# Editing a minibinder against thymidylate synthase

The target was thymidylate synthase: MEIDKLLTFKKREELREWLLANSTTEKYCWVIVTIKPKLDTLLYLDVVEEALCFGWIDGVKKKLSETQTAQRLSPRAKKSPWTELNKERVRRLEKLGLMTDEGRKILPSDIYQPFKIDSVIEEKLKEDQQIYENFMAFPDLYRRIRIDTIQTNKKDAVLFESRLAKLIEQTKANKQYGAWHDNGRLIEDSIE

The starting binder was: DDDDDDLEVYGLGYGDSGIPAYLIHIDKNGRIYYLKPSDFDFEDDPFDFSPSPESLKKRRRISEEVFERLLEAKSLDEMEEILSEEVR

Computed backbone of the complex, before any changes:
């Protein structure tokens, strides 16, 4: 399939300038991204952050090579669900002064409310005192992200049970896993 | 058989940690397939779009019309609705 509206930005600032001019009138764009730093290519995390600043979201992506992906960006739908990770990204982006009024218009009403843990997951963690003590000693953000990736998938019983079992197994071994801090971005200010 | 060298691969979903919710494959003959989240779970490696051979056996065929609707979906709930119509 051909990709139309592919924007060949090399620096995060170019994407921000485009969103400043176009985010309220355009329906989507595509940008080339990487996870790891690459010359003249946008970092995926920078793209996600700029999109959030303007009320946009990453969605469809197309694999281009082992190191590059075409990432579609579009306005977030009013009723789309928010992950805890994206809420934390916004909380940080506000603290940095990067959020725009357009991005603020679509924020969920609960963005600054305490995270709520599903009772099934919490009861499972409490079944073993050592597991629960290990879990509660992990960083707060880690705990919220891991639980969010499980509880938002309750409708898919296979995925829910698989992810919950992995959490229990890794917590018993006193190990954290998965991406939860955006390569350190989300924990830099928490160390004060 | 479908040679992996000729496949187009798309990830569908929100960029929470970079892991797609659905994968779409287009083979060299233009056949379009999808995998749902429980078929491939990349939680530990967000850039590996290459599901195992066992996972690939679980892929289900969809029409070009359904694929185009999925590309324009704005939420995972919308994608689930589109795919549920395909099953029925």

All structures and binding outcomes here are computational predictions, and none was measured.

## The first strand and the acidic loop

G18D+E43Y+D44Y+F49Y was predicted to bind worse than the starting design, the initial reference. In the reference, binder E43 and D44 formed salt bridges with target R146 and K166, respectively. Binder F49 rested against target K61 and K63, and the backbone of binder G18 hydrogen-bonded to that same K61. The variant could not be placed reliably on the target. Tyrosines cannot replace salt bridges, which may have contributed, but no edit was isolated.

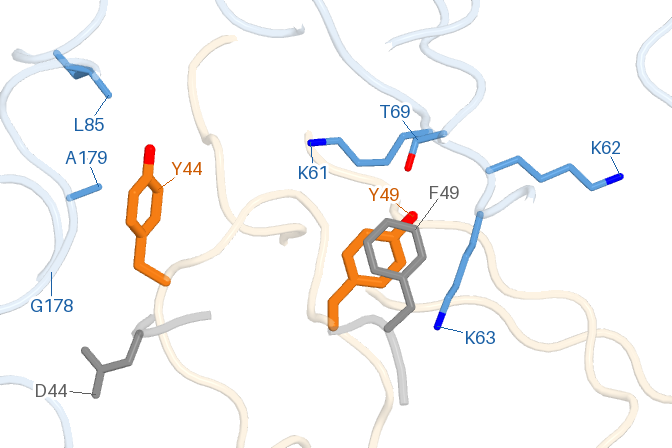
F49Y and D44Y are shown with target K61, K63, G178 and A179, with old side chains gray, new ones orange and target residues blue. Here and below, any dashes link polar atoms that lie close in one sampled model; the discussion ignores those that don't recur across predictions.

Y10F+L12K+E43D+F49N was predicted to diminish binding greatly. Binder Y10 had touched target M1 and K62 and hydrogen-bonded to the M1 backbone, while binder L12 had met target V60. No dependable pose emerged. Plausible costs included losing the tyrosine hydroxyl, putting a charge beside a valine, shortening the acid at 43 and removing the ring at 49.

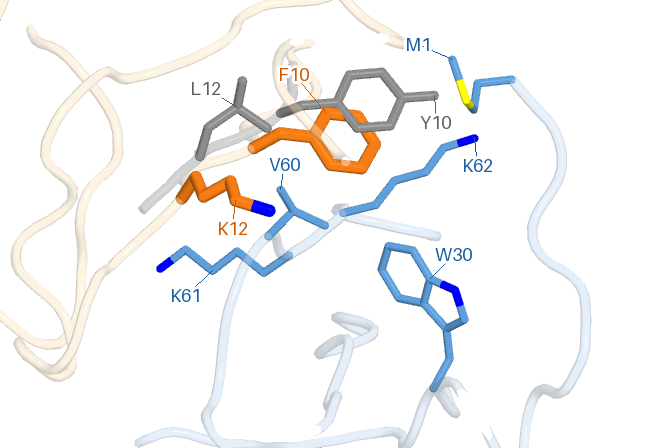
Y10F and L12K are shown with target M1, V60 and K62.

Y10R+F47Y+F49V+L71T was predicted to be very harmful. Besides altering positions 10 and 49, it changed binder F47, which had contacted target I35, and binder L71, which had lain against target M1 and V60. Its placement was uncertain, but smaller or more polar side chains may have covered these surfaces poorly. The starting design remained the reference.

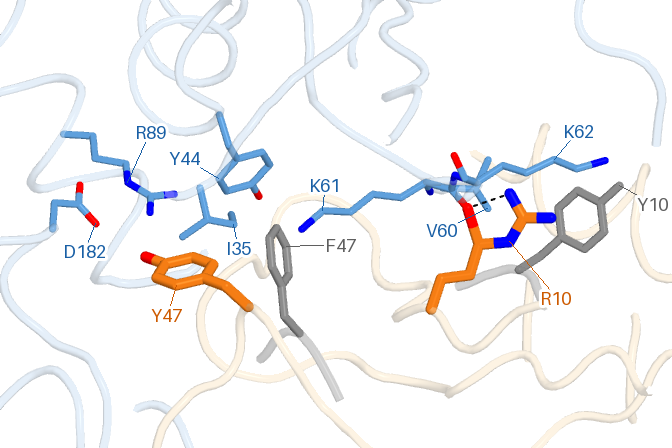
F47Y and Y10R appear with target I35, Y44, K61 and K62.

## The first strand and the loop that follows it

V9I+S75T was predicted to boost binding and became the reference. Binder I9 kept the backbone hydrogen bond to target K63 and added packing against it, while binder S50 gained a hydrogen bond to the same lysine. Binder T75 only grazed target K79 and S80. Isoleucine suits a strand much as valine does and reaches slightly farther, making V9I the likelier contributor, although the edits were not separated.

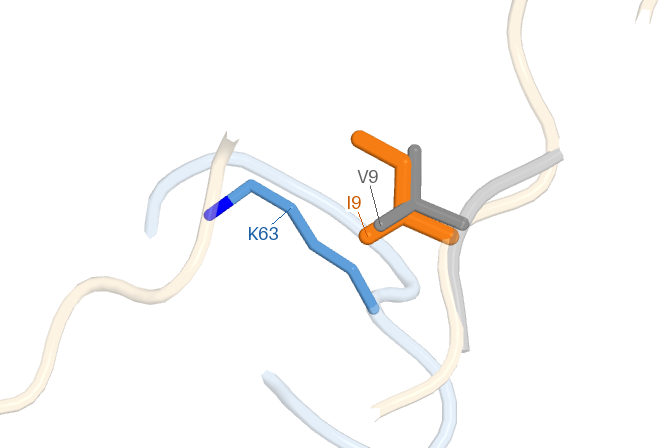
V9I is shown beside target K63.

I9V+L12F+Y14F+F49G was predicted to be harmful. Binder V9 gave up the packing against target K63, while binder F12 still met target V60. Binder Y14 had touched target I57 and G59, but neither F14 nor G49 held a consistent contact. The pose shifted, and binder S50 lost its hydrogen bond. Reduced packing probably outweighed the gains, which included a salt bridge from binder E43 to target R146.

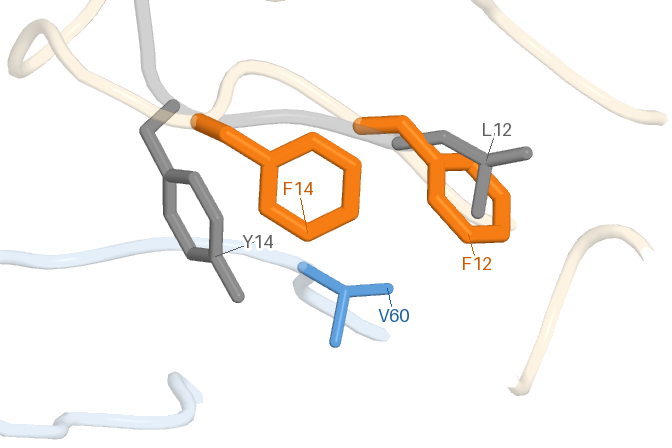
Y14F and L12F are shown with target V60, with the old binder laid onto the new pose.

G13N+D16A was predicted to be harmless, with no clear benefit, and was not kept. Where glycine had only brushed target G59, binder N13 made a backbone hydrogen bond. Position 16 exchanged faint contacts with target L85 and T149 for one with T83. Packing also appeared elsewhere, so the contacts did not explain the unchanged outcome.

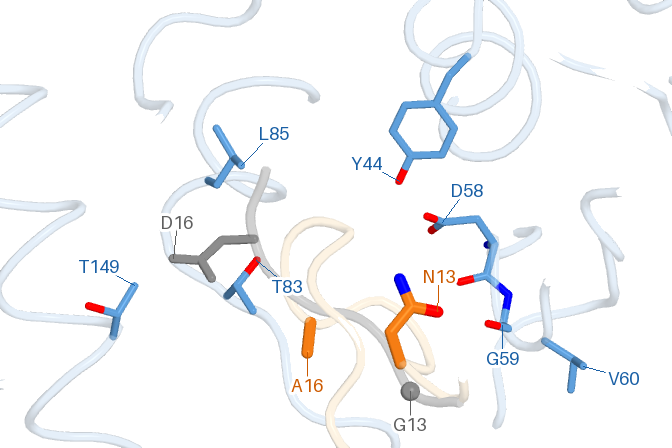
G13N and D16A appear with target G59, T83, L85 and T149.

D5E+G11A left predicted binding about the same, and the reference stood. Neither acid at binder position 5 engaged the target steadily. Binder A11 retained the backbone hydrogen bond to target K61 and added packing there, suggesting room for a methyl group. Elsewhere, binder E43 gained a salt bridge to target R163 while binder Y10 lost its packing against target M1, changes that may have cancelled.

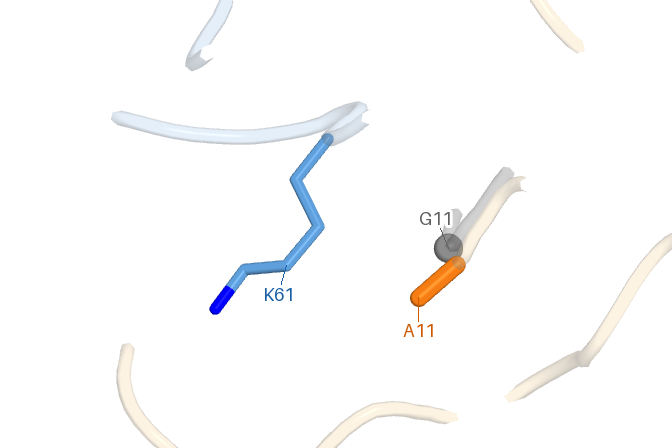
G11A is shown beside target K61.

## The flanks of the acidic loop

P37F+S50Q was predicted to bind much worse. Binder P37 had sat against target L159, and binder S50 had hydrogen-bonded to target K63. Without a trustworthy pose, the cause stayed open. Phenylalanine adds bulk and removes proline's restraint on the backbone, while glutamine puts its polar group farther out than serine does. Either could have disturbed the loop.

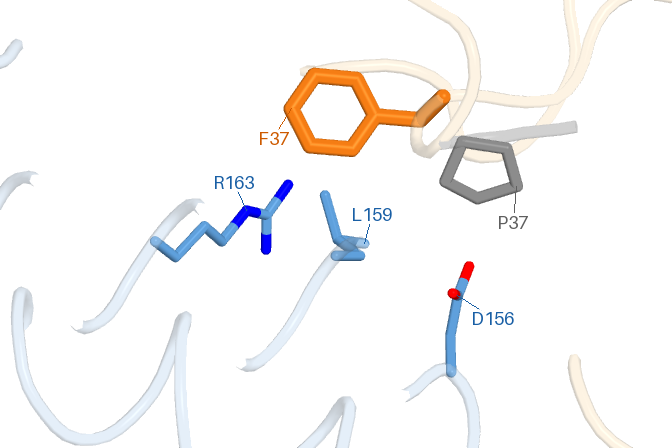
P37F is shown with target D156, L159 and R163, with the variant laid onto the earlier design's pose.

E8L+Y14L+S38D+S50A was predicted to diminish binding sharply. In the reference, binder E8 formed a salt bridge with target K62, binder Y14 contacted target I57 and G59, and binder S38 touched target V158. The new contacts could not be established. However, leucine cannot make that salt bridge, alanine lacks the hydroxyl of S50, and aspartate may fit poorly beside a valine.

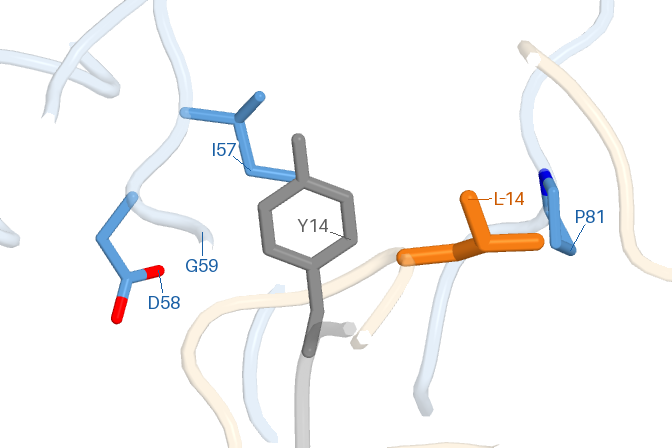
Y14L appears with target I57, D58 and G59.

## The acidic loop and the second helix

F47E+S50T+L71I+E72Q was predicted to bind much better, and all four edits entered the reference. Binder position 47 switched its packing from target I35 to target Y44. Binder T50 preserved the hydrogen bond to target K63, as one might expect of another short hydroxyl side chain. Binder I71 kept contact with target M1, lost V60 and made a backbone hydrogen bond to target R72, which binder Q72 touched lightly.

Elsewhere, binder D41 gained a salt bridge to target K166, binder P20 met target K61, and the backbone of binder G18 hydrogen-bonded to target Y44. These gains suggest that the loops settled more favorably, though no single edit can take the credit.

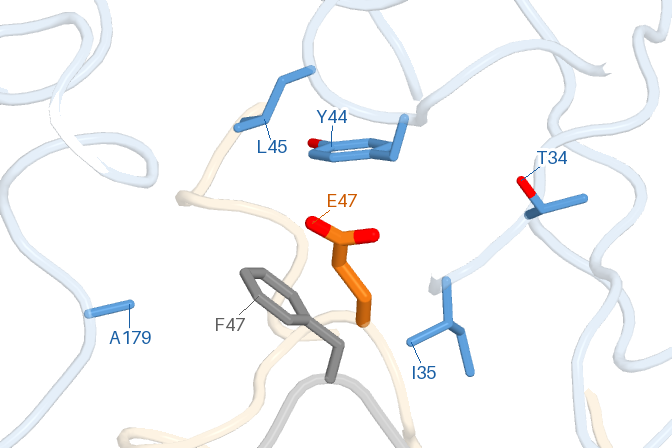
F47E is shown with target T34, I35, Y44 and L45.

D44L+E47L+I71F+E80L was predicted to be harmful. Binder L44 lost the aspartate's hydrogen bond to the backbone of target G178, and binder L47 left target Y44 for T34 and I35. Binder F71 added contacts with target W30 and V60, while binder L80 only skimmed target K155. Meanwhile, binder D41 lost its salt bridge to target K166, and binder E43 lost those to target R146 and K166. The extra hydrophobic contact apparently failed to repay the polar losses.

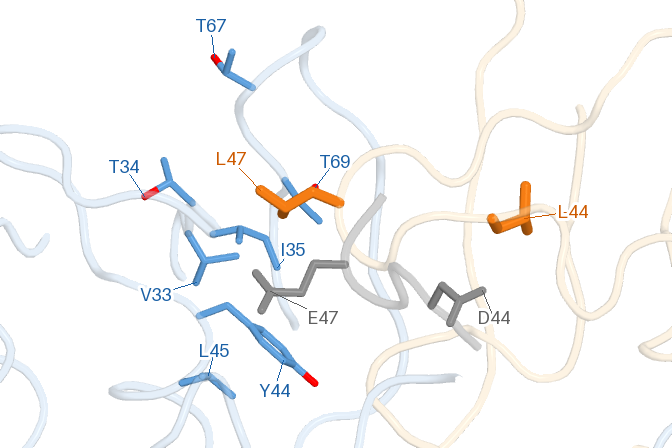
E47L and D44L appear with target T34, I35 and Y44.

## The loops and their polar contacts

D16A+P53E was predicted to bind worse. Binder A16 rested against target T83 just as aspartate had, and position 53, in the first helix, had no lasting target contact before or after. The backbone of binder G18 lost its hydrogen bond to target Y44, hinting at an indirect effect. D16A had been tolerated alongside G13N in an earlier reference, so either the new context or P53E could have been responsible.

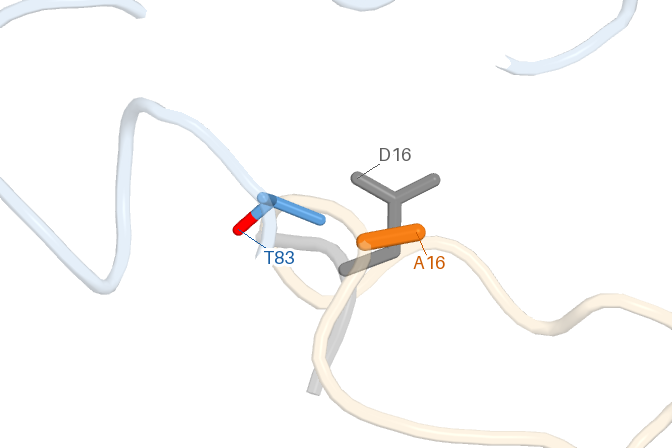
D16A is shown beside target T83.

E47Q+F49M was predicted to diminish binding. Binder Q47 stayed against target Y44 and added a hydrogen bond to target K61. Binder M49 reached target K61 and K63 but, unlike phenylalanine, missed T69. Other losses included the salt bridge from binder D48 to target K63 and the backbone hydrogen bond from binder I71 to target R72. A flexible methionine may have supported the loop less well than a ring, though removing the charge at 47 could also have mattered.

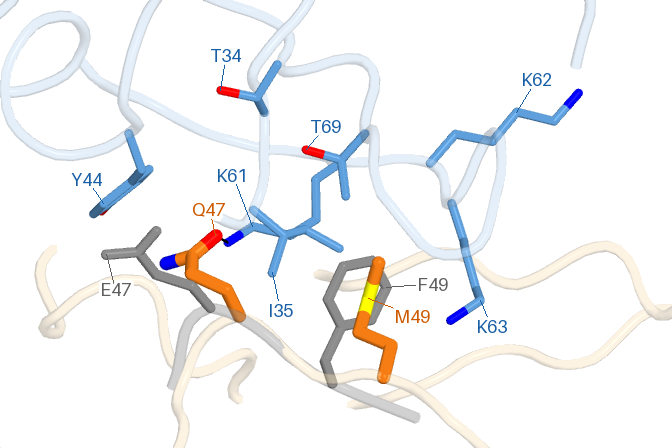
F49M and E47Q are shown with target Y44, K61, K63 and T69.

Y14P+S84A was predicted to make little difference and was not carried forward. Binder Y14 had leaned on target I57, whereas proline only brushed target I57, D58 and G59. Binder position 84 had no stable target contact in either form. Binder S17 gained contact with target L85, and binder Y10 lost its hydrogen bond to target M1. The ring at 14 therefore seemed dispensable in this setting.

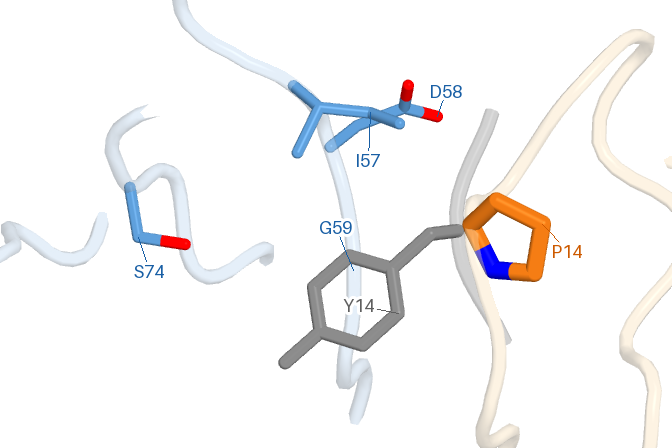
Y14P appears with target I57, D58 and G59.

L12M+E43L was predicted to be very harmful. Binder M12 preserved the contact with target V60. Binder E43, however, had formed salt bridges with target R146, R163 and K166 and a backbone hydrogen bond with target A179, and leucine kept none of them. Nearby, binder D41, D44 and P46 lost their interactions with target K166, G178 and A179, respectively. Removing an acid from this basic patch was the likeliest cause, although L12M was not tested alone.

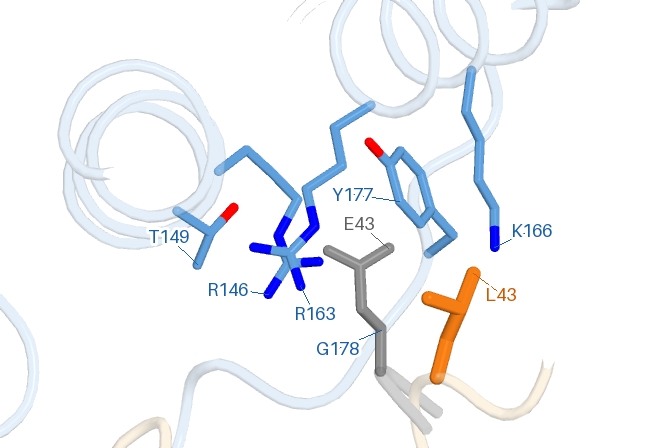
E43L is shown with target R146, R163 and K166.

## The whole interface

The best design carried V9I+F47E+S50T+L71I+E72Q+S75T. It was predicted to bind far better than the start, and its interface was modelled with confidence.

Its sequence was: DDDDDDLEIYGLGYGDSGIPAYLIHIDKNGRIYYLKPSDFDFEDDPEDFTPSPESLKKRRRISEEVFERLIQAKTLDEMEEILSEEVR

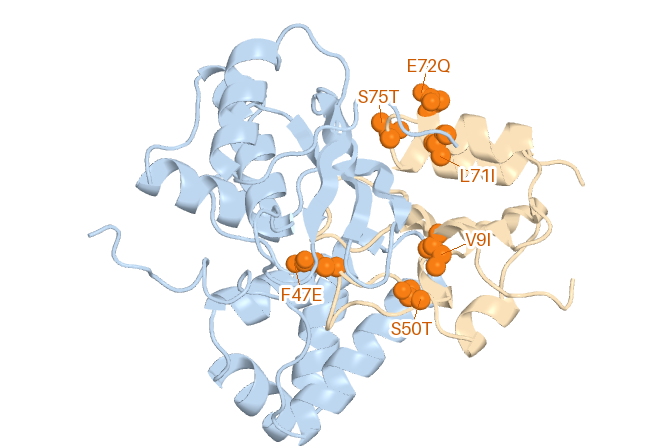
The final complex is shown with the target pale blue, the binder pale orange and the side chains that differ from the start as orange spheres.

The predictions favor a binder strand whose backbone pairs with target K61 and K63. Along it, they favor an acid at 8 for target K62, isoleucine at 9 against target K63, tyrosine at 10 beside target M1, a small residue at 11 and leucine at 12 against target V60. In the second helix, hydrophobic F67 and I71 also covered target M1.

In the acidic loop, the predictions favor glutamate at 43 facing target R146, R163 and K166, supported by binder D41 and D44. They also favor glutamate at 47 against target Y44, phenylalanine at 49 across target K61, K63 and T69, and a short hydroxyl side chain at 50 for target K63.

They argue against trading the loop's acids for hydrophobic residues, and against replacing binder L12, E43 or F49. Every variant that changed one of those three was predicted to bind worse, although each carried other edits too, so these preferences remain inferences.